Mutating a minibinder against XisI

The target was the XisI protein from Cyanophyceae: MDKLTEYPKIIKRILTEYVELCNRRHNRDMETFLIIDEPKGHYIWMNLGWQNGERITGMTVYVRIRDCKFWIEEDWTEDGIATDLVRAGVAKEDIVLAFHEPKMRQYTDFAVAL

The starting binder was this 75-residue minibinder: RRRRPRFLLTISEEEVDGKLRVTATFPGGVTIVLDIDPNGEVEITISNPPDDPSLKLHFAYIARKLAERVLRRLR

Predicted starting complex, target first:
Amino acid sequence: MDKLTEYPKIIKRILTEYVELCNRRHNRDMETFLIIDEPKGHYIWMNLGWQNGERITGMTVYVRIRDCKFWIEEDWTEDGIATDLVRAGVAKEDIVLAFHEPKMRQYTDFAVAL
Amino acid sequence: RRRRPRFLLTISEEEVDGKLRVTATFPGGVTIVLDIDPNGEVEITISNPPDDPSLKLHFAYIARKLAERVLRRLR
């Protein structure tokens, strides 16, 4: 697998699918969309809206591609975005659960990284 | 092939014995309960955690982020 060309395609496909599923509900109170800076390797799934009178703002998932690895900075999904990446063929050593401090990463199957 | 969104958690809040109880329930049945006393001390309970160590850490992370969000709101 050519990681330089394939990894960006993989994360875009995964996040696009989630965003499309959210938007199929035709919920006028919520906006779901991607913010992508591809040259710098940032892939963000954002939500904005209102629920029960409260303002909802925030990212559900924030992934960076750096040094041919996925750095998962934010992940509110139930199964974890790393699960979707592995299912798409990404090697576990190319996935960093960046929201965990490095010493905790050793208790996962994923990369500890520098 | 149809996929359901796996991130649509349900959040509810109630007062229990002078504490704020925040309950977040995931579609797969994992439940996070925060019990926050008036001093801002948070007790976290995770029900139905998966056996997978990475997912256990994942839900621990979500619980901490939820607690931070709730505490910031109360300030």
């Amino acid at each position: 697998m050519d990681k330089l060309t394939e990894y960006p395609k993989i994360i875009k496909r995964i996040l696009t699918e989630y965003v499309e599923l959210c938007n199929r509900r035709h919920n006028r109170d919520m906006e779901t969309f991607l913010i992508i800076d591809e040259p710098k390797g940032h892939y963000i799934w954002m939500n904005l809206g209102w629920q029960n009178g409260e303002r909802i703002t925030g990212m559900t998932v924030y992934v960076r591609i750096r040094d041919c690895k996925f750095w998962i900075e934010e992940d509110w999904t139930e199964d974890g975005i790393a699960t979707d990446l592995v299912r798409a063929g990404v090697a576990k050593e190319d996935i960093v659960l960046a929201f965990h401090e490095p010493k905790m990463r050793q208790y996962t199957d994923f990369a500890v990284a520098l | 092939r149809r996929r359901r969104p796996r991130f649509l958690l349900t959040i509810s809040e109630e007062e229990v014995d002078g504490k704020l109880r925040v309950t977040a329930t995931f579609p797969g049945g994992v439940t996070i309960v925060l019990d926050i006393d008036p001093n801002g001390e948070v007790e976290i309970t995770i029900s139905n955690p998966p056996d997978d160590p990475s997912l256990k850490l994942h839900f621990a992370y979500i619980a901490r982020k939820l607690a931070e969000r709730v505490l910031r709101r109360l300030r």

Every structure and every effect on binding described here came from computation, not from experiment.

Variant 1. We begin with F7I/L57F. The binder's F7, in a loop, lay against the target's Y18, C22, W45 and T77, while its helical L57 leaned on the target's Y107. With these mutations, the predicted binding fell below that of the baseline, meaning the best design so far, here the starting one. No reliable pose emerged. Isoleucine may have filled that largely hydrophobic patch less well than a flat ring, though either mutation could have been responsible.

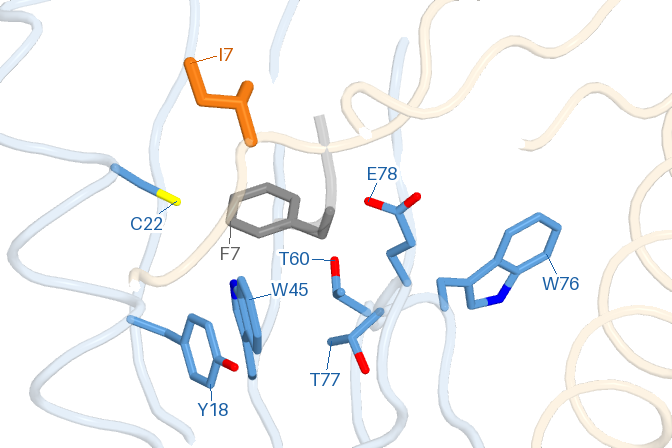
F7I, with the variant laid onto the earlier pose near the target's Y18, C22 and W45, showing the old side chain in gray, the new in orange and target residues in blue. Only one of the repeated predictions is pictured each time, with dashes for its possible hydrogen bonds; the discussion ignores those that don't recur across predictions.

Variant 2. Next came R3D/L55R. The binder's loop residue R3 grazed the target's L21, and L55, in the helix, rested on the target's D79. Honestly, this mutant looked like an improvement in predicted binding, and it became the baseline. D3 still only grazed L21, but R55 added a salt bridge to D79 and hydrogen bonds to the backbone of E78 and D79. A positive hydrogen-bond donor plausibly suited this acidic loop better than leucine, although R55 was not tested alone.

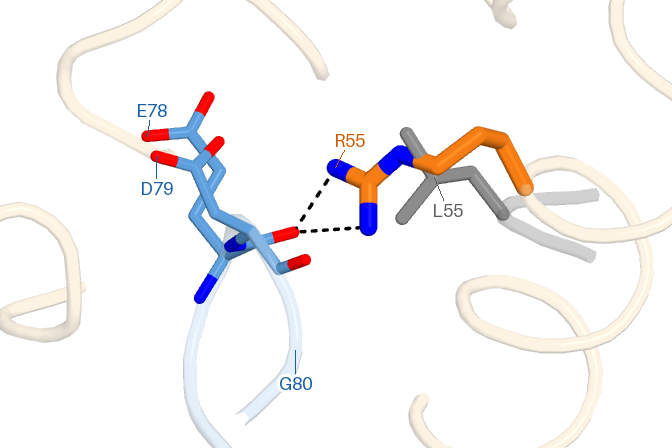
L55R beside the target's E78, D79 and G80.

Variant 3. In G28R/I62W, the loop glycine had made a backbone hydrogen bond to the target's E78, and the helical isoleucine had sat against the target's W76. The pair rendered the binder far less potent in the prediction. The complex could not be modelled with confidence. A tryptophan may have been too bulky so close to W76, but the arginine could also have contributed.

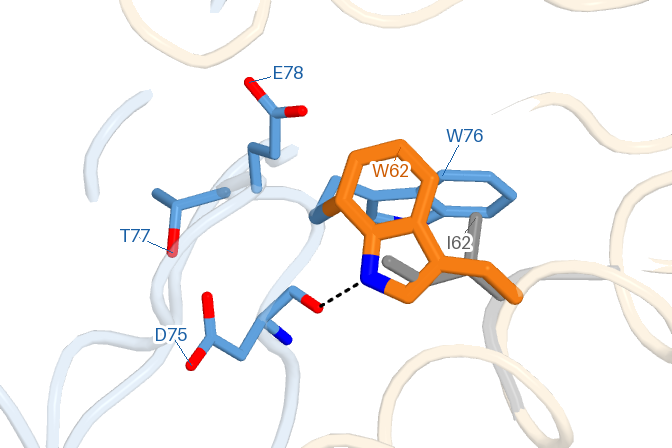
I62W beside the target's D75, W76, T77 and E78.

Variant 4. K65Y/L66S replaced neighbors on the binder's helix that both lay against the target's W76. Against XisI, this made for a much worse predicted binder, again without a dependable pose. Serine would offer an indole ring little hydrophobic surface, and tyrosine removed a positive charge near an acidic stretch of the target. Either loss might have mattered.

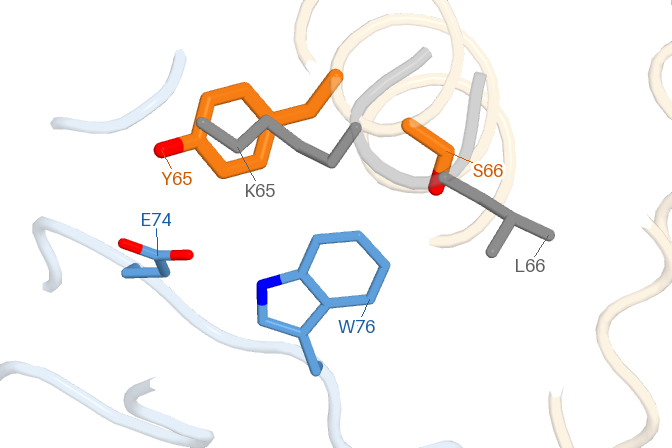
K65Y and L66S beside the target's E74 and W76.

Variant 5. Then came L57F/Y61L, both in the helix. In this baseline, L57 only brushed the target's H100, M104, Y107 and T108, while Y61 touched D75 and F99 and hydrogen-bonded to the D75 backbone. The change seemed to hurt predicted binding. F57 settled against the target's L97, H100 and T108, and L61 against F99 and H100, but the bond to D75 disappeared, as did R55's to the D79 backbone. New salt bridges from the binder's K65 and R69 to E74 apparently did not compensate.

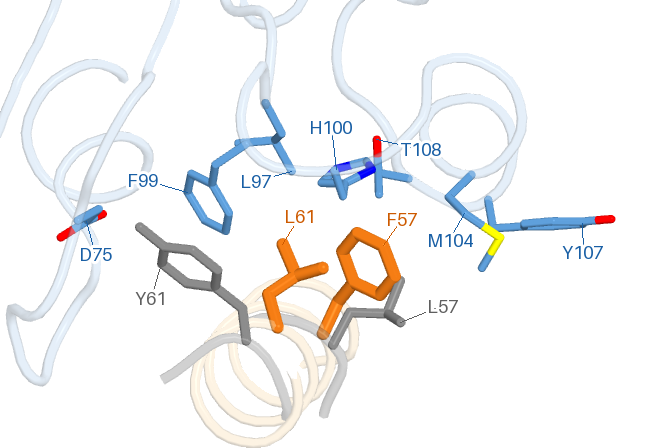
Y61L and L57F among the target's D75, L97, F99, H100, Y107 and T108.

Variant 6. P27K/Y61D changed a loop proline that skimmed the target's E78, along with that same tyrosine on D75 and F99. In summary, predicted binding went sharply downward, and no trustworthy pose was found. Aspartate removed the ring and put a negative charge near the target's E73, E74 and D75, so repulsion was a reasonable suspect, with P27K's share unknown.

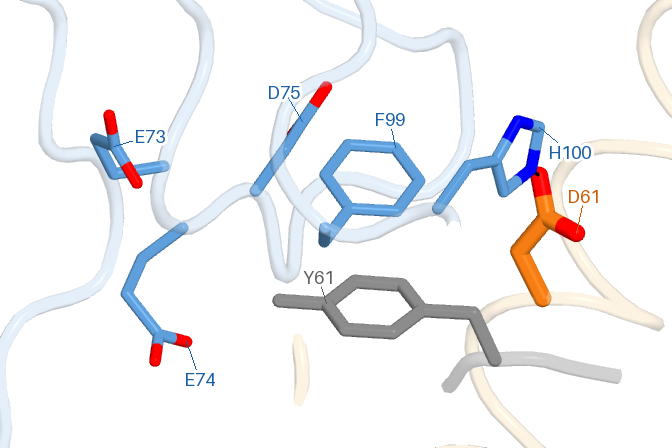
Y61D near the target's E73, E74, D75, F99 and H100.

Variant 7. V30N altered a residue in the binder's third strand that had no consistent contact with the target. With V30N, the binder likely ranked below the baseline in predicted binding. Yet N30 hydrogen-bonded to the target's E78, and the binder's K65 gained a salt bridge to E74. The contacts did not explain the decline; perhaps valine, a good strand former, had supported the fold.

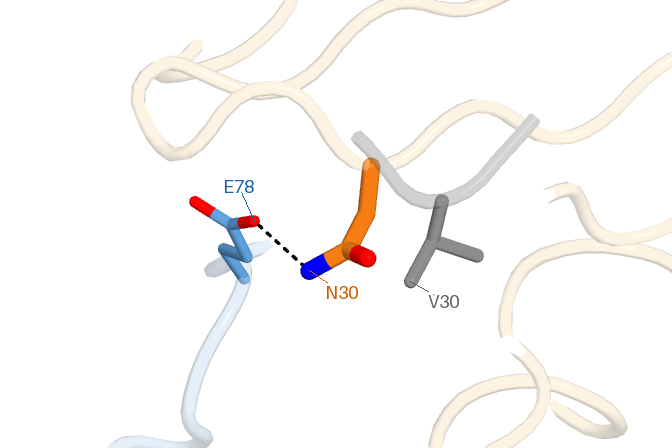
V30N beside the target's E78.

Variant 8. In L9Q/R73M, the loop leucine had just reached the target's W76, and the helical arginine had formed a salt bridge with the target's E54. This mutant looked like a step backward in the prediction. Q9 made a backbone hydrogen bond to the target's Q51, but M73 lost hold of E54, and the binder's R2 came near the target's like-charged R87. R55 also lost its bond to the D79 backbone. Poorer charge pairing may have outweighed the gains.

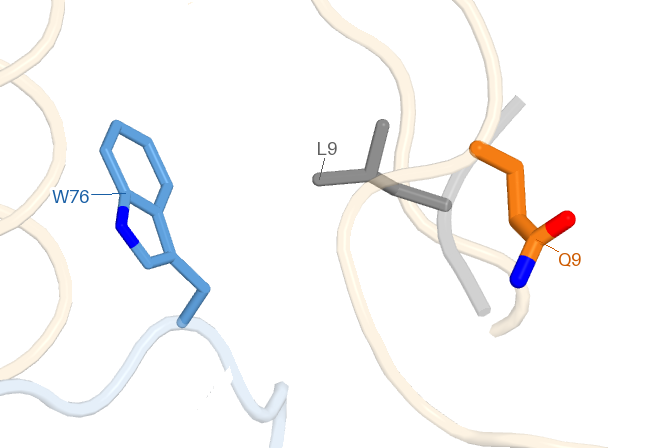
L9Q beside the target's W76.

Variant 9. R2T/L57I exchanged a loop arginine with no lasting target contact and the helical leucine that brushed the target's H100, M104, Y107 and T108. These mutations were predicted to leave the binder less potent. T2 stayed unengaged, and I57 rested on H100 alone. The contacts gave no clear reason, though a beta-branched residue is generally less comfortable in a helix.

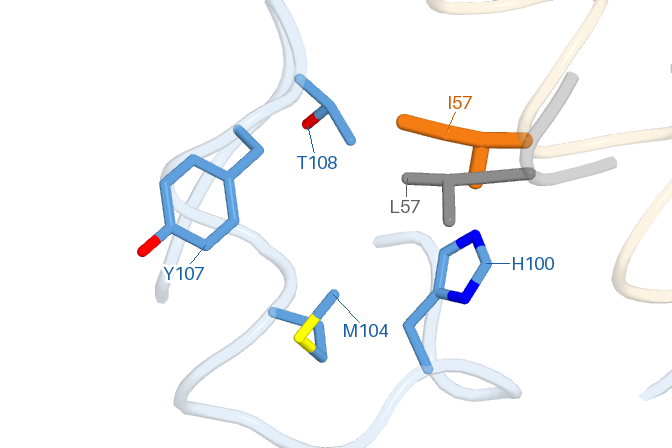
L57I near the target's H100, M104, Y107 and T108.

Variant 10. R4N changed another arginine in the binder's opening loop, also without a stable target contact. Against XisI, it made for an essentially unchanged binder in the computation, and the baseline stayed. N4 found no partner either, which suggested that this position contributed little.

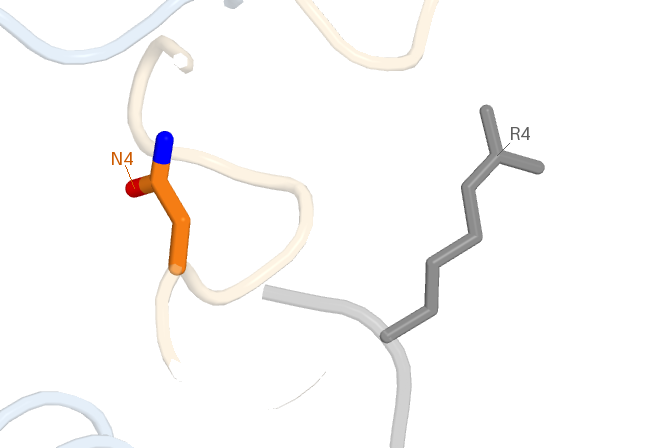
R4N, with the old binder laid onto the new pose and no target residue close enough to draw.

Variant 11. A24G removed a methyl group from the binder's second strand, at a position with no regular target contact. The change seemed to help predicted binding, and it was carried forward. G24 made no steady contact either, so the interface offered no explanation. A subtle adjustment within the binder was one possibility.

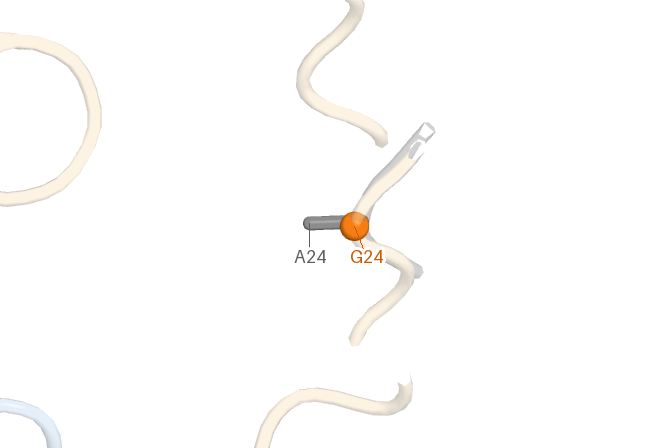
A24G, with no target residue close enough to draw.

Variant 12. L57H/F59Y/K65H changed three helical residues. On the target, L57 now touched M104, F59 lay on E78, and K65 both covered W76 and formed a salt bridge with E74. The direction of predicted binding was steeply downward. H57 met the target's H100, Y107 and T108, Y59 hydrogen-bonded to the E78 backbone, and H65 stayed on W76. But the E74 salt bridge and F59's packing were gone, and those losses may have counted for more than the new contacts.

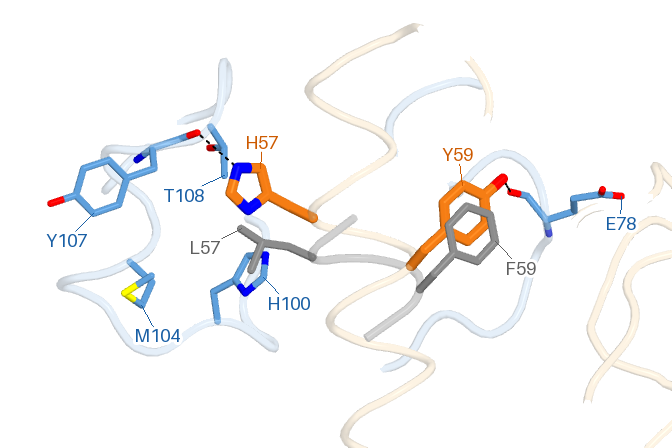
L57H and F59Y near the target's E78, H100, M104, Y107 and T108.

Variant 13. In R4N/G28K/G40L, neither R4 in its loop nor G40 in the fourth strand had engaged the target, while G28 had its backbone bond to the target's E78. With these mutations, the binder's predicted binding rose above the baseline's, and all three were kept. K28 preserved that bond, lay along E78 and formed a salt bridge with D79. N4 merely grazed the target's R25, and L40 made no steady contact. The lysine's charge was a plausible contributor, but G40L might have helped through the fold. In hindsight, a positive residue at 28 was not by itself an obvious explanation for variant 3.

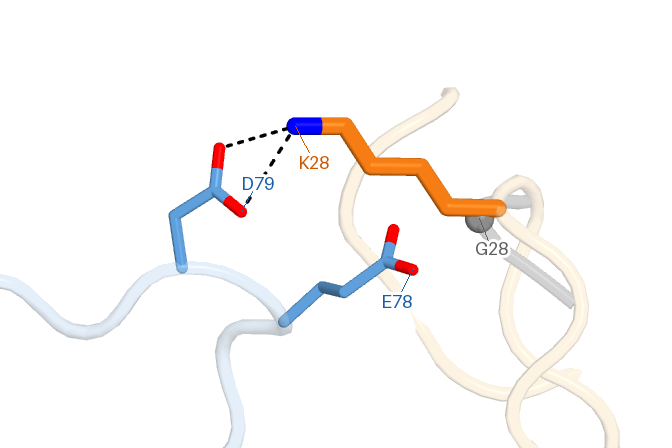
G28K beside the target's E78 and D79.

Variant 14. P27S/L57R returned to the loop proline skimming the target's E78 and the helical leucine lightly touching H100, M104, Y107 and T108. Honestly, the predicted binding looked like a setback. S27 hydrogen-bonded to E78, but R57 hardly reached H100, and the binder's S54 came off the target's T108. Arginine may have suited this uncharged patch poorly, or the loop may have missed proline's rigidity.

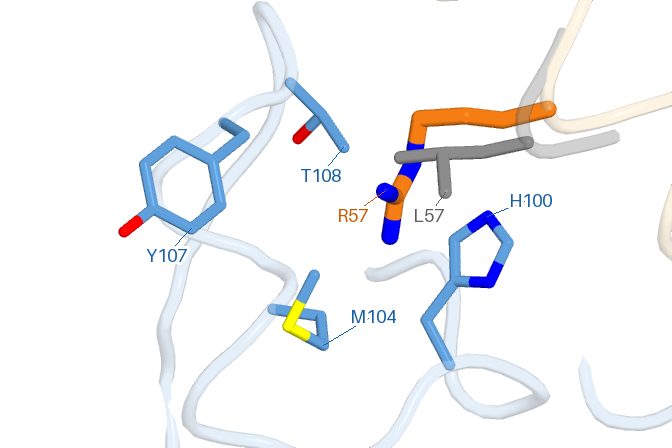
L57R near the target's H100, M104, Y107 and T108.

Variant 15. P53I/S54T sat at the start of the binder's helix, where P53 made glancing contact with the target's Y107 and S54 rested on T108. The pair was predicted to render the binder more potent, and it became the baseline. I53 pressed against Y107, while T54 kept T108, reached F110 and hydrogen-bonded to the D109 backbone. The extra nonpolar surface probably fitted these aromatic residues, with threonine still supplying a hydroxyl, though the two effects were not separated.

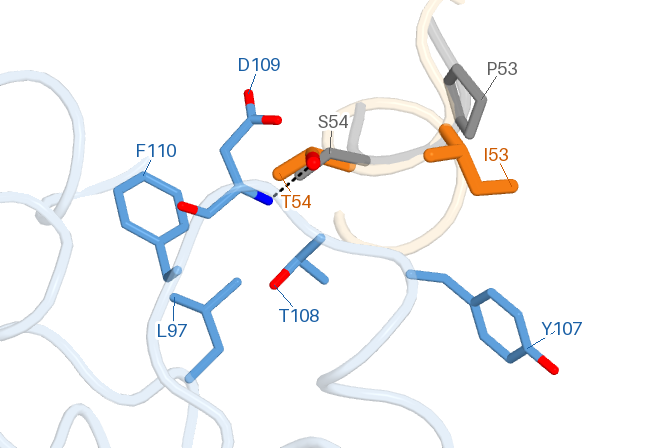
S54T and P53I beside the target's Y107, T108, D109 and F110.

Variant 16. In F26K/K28H, the second strand's F26 had lain on the target's E78, while K28 had engaged both E78 and D79. Against XisI, this made for a far worse binder in the prediction. K26 stayed on E78 and hydrogen-bonded to the target's W76 backbone, but H28 lost the backbone bond and the salt bridge, and the binder's T54 let go of D109 and F110. A usually neutral histidine probably could not replace lysine, and losing the phenyl ring may have unsettled the binder too.

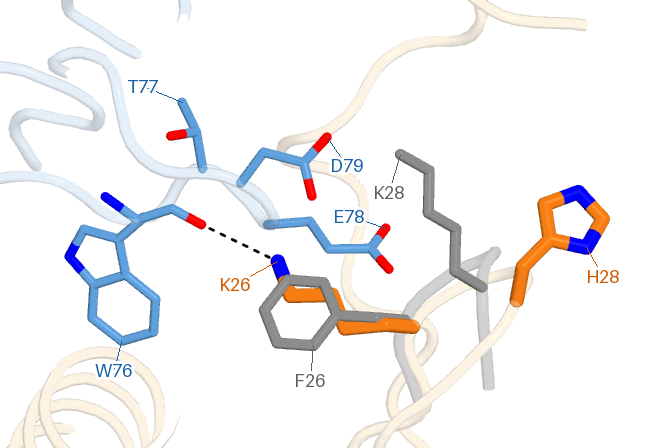
F26K and K28H beside the target's W76, T77, E78 and D79.

Variant 17. F26L/R55T/Y61H changed the strand phenylalanine on the target's E78, the helical arginine bonded to the E78 and D79 backbone, and the helical tyrosine on D75 and F99. The change seemed to hurt predicted binding badly. L26 still touched E78, and H61 kept F99 while trading D75 for a hydrogen bond to E74, but T55 had no stable contact. Threonine was presumably too short to reach the loop, although no mutation could be blamed alone.

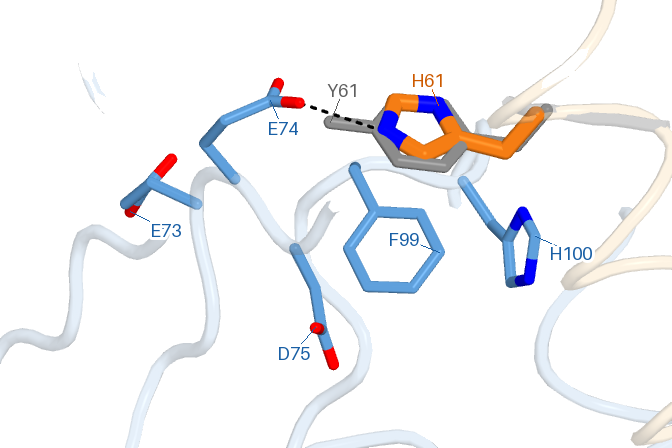
Y61H near the target's E73, E74, D75, F99 and H100.

Variant 18. R69Q altered a helical arginine that had no persistent target contact in this baseline. Predicted binding moved downward. Q69 lay against the target's W76, but the binder's Y61 lost its hold on D75, and F7 left the target's L21. The arginine may have helped through longer-range attraction to this acidic surface.

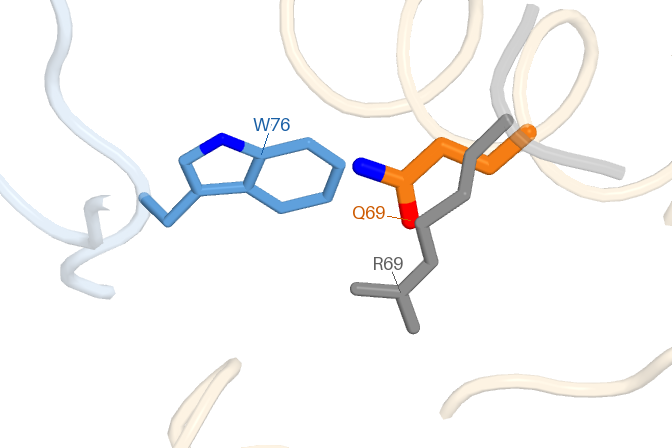
R69Q beside the target's W76.

The best design overall was variant 15, which carried R3D/R4N/A24G/G28K/G40L/P53I/S54T/L55R. It had a confidently modelled interface and was predicted to bind far better than the start.

Its sequence was: RRDNPRFLLTISEEEVDGKLRVTGTFPKGVTIVLDIDPNLEVEITISNPPDDITRKLHFAYIARKLAERVLRRLR

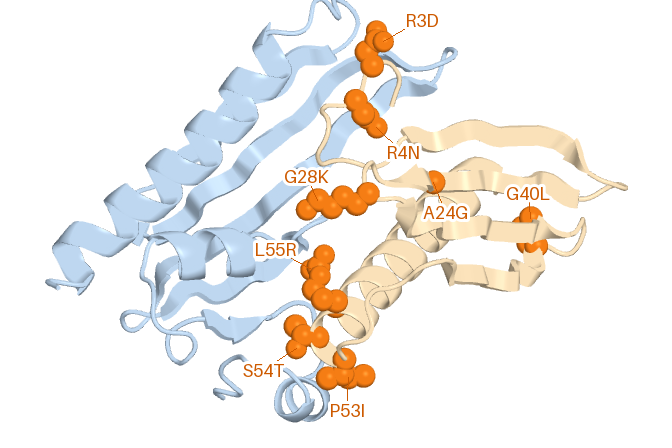
The whole final complex, with the target in pale blue, the binder in pale orange and the side chains that differ from the start as orange spheres.

So what did this target want? The predictions favored long, positive side chains facing its E74 to D79 stretch, with the binder's K28 and R55 at E78 and D79, and K65 at E74. The binder's R73 likewise paired with the target's E54.

They also favored nonpolar packing around those charges. The binder's P5, F7 and L8 covered the target patch of Y18, L21, C22, W45, T60 and T77. Its F26 and F59 lay on E78, and I62 and L66 on W76. Its H58 and Y61 combined rings with hydrogen bonds to the target's backbone at T77 and D75, and Y61 also reached F99. At the start of the helix, a hydrophobic I53 and a small, hydroxyl-bearing T54 suited the target's Y107 to F110.

The predictions argued against acid at binder position 61, extra bulk at 62, a small polar residue at 66, and giving up the positive charges at 28, 55, 65, 69 or 73. No variant that replaced L57 or Y61 came out ahead. Most of these lessons rested on combined mutations, so they remain inferences. And a new contact alone was not enough: V30N and R69Q each made one, and each lowered predicted binding.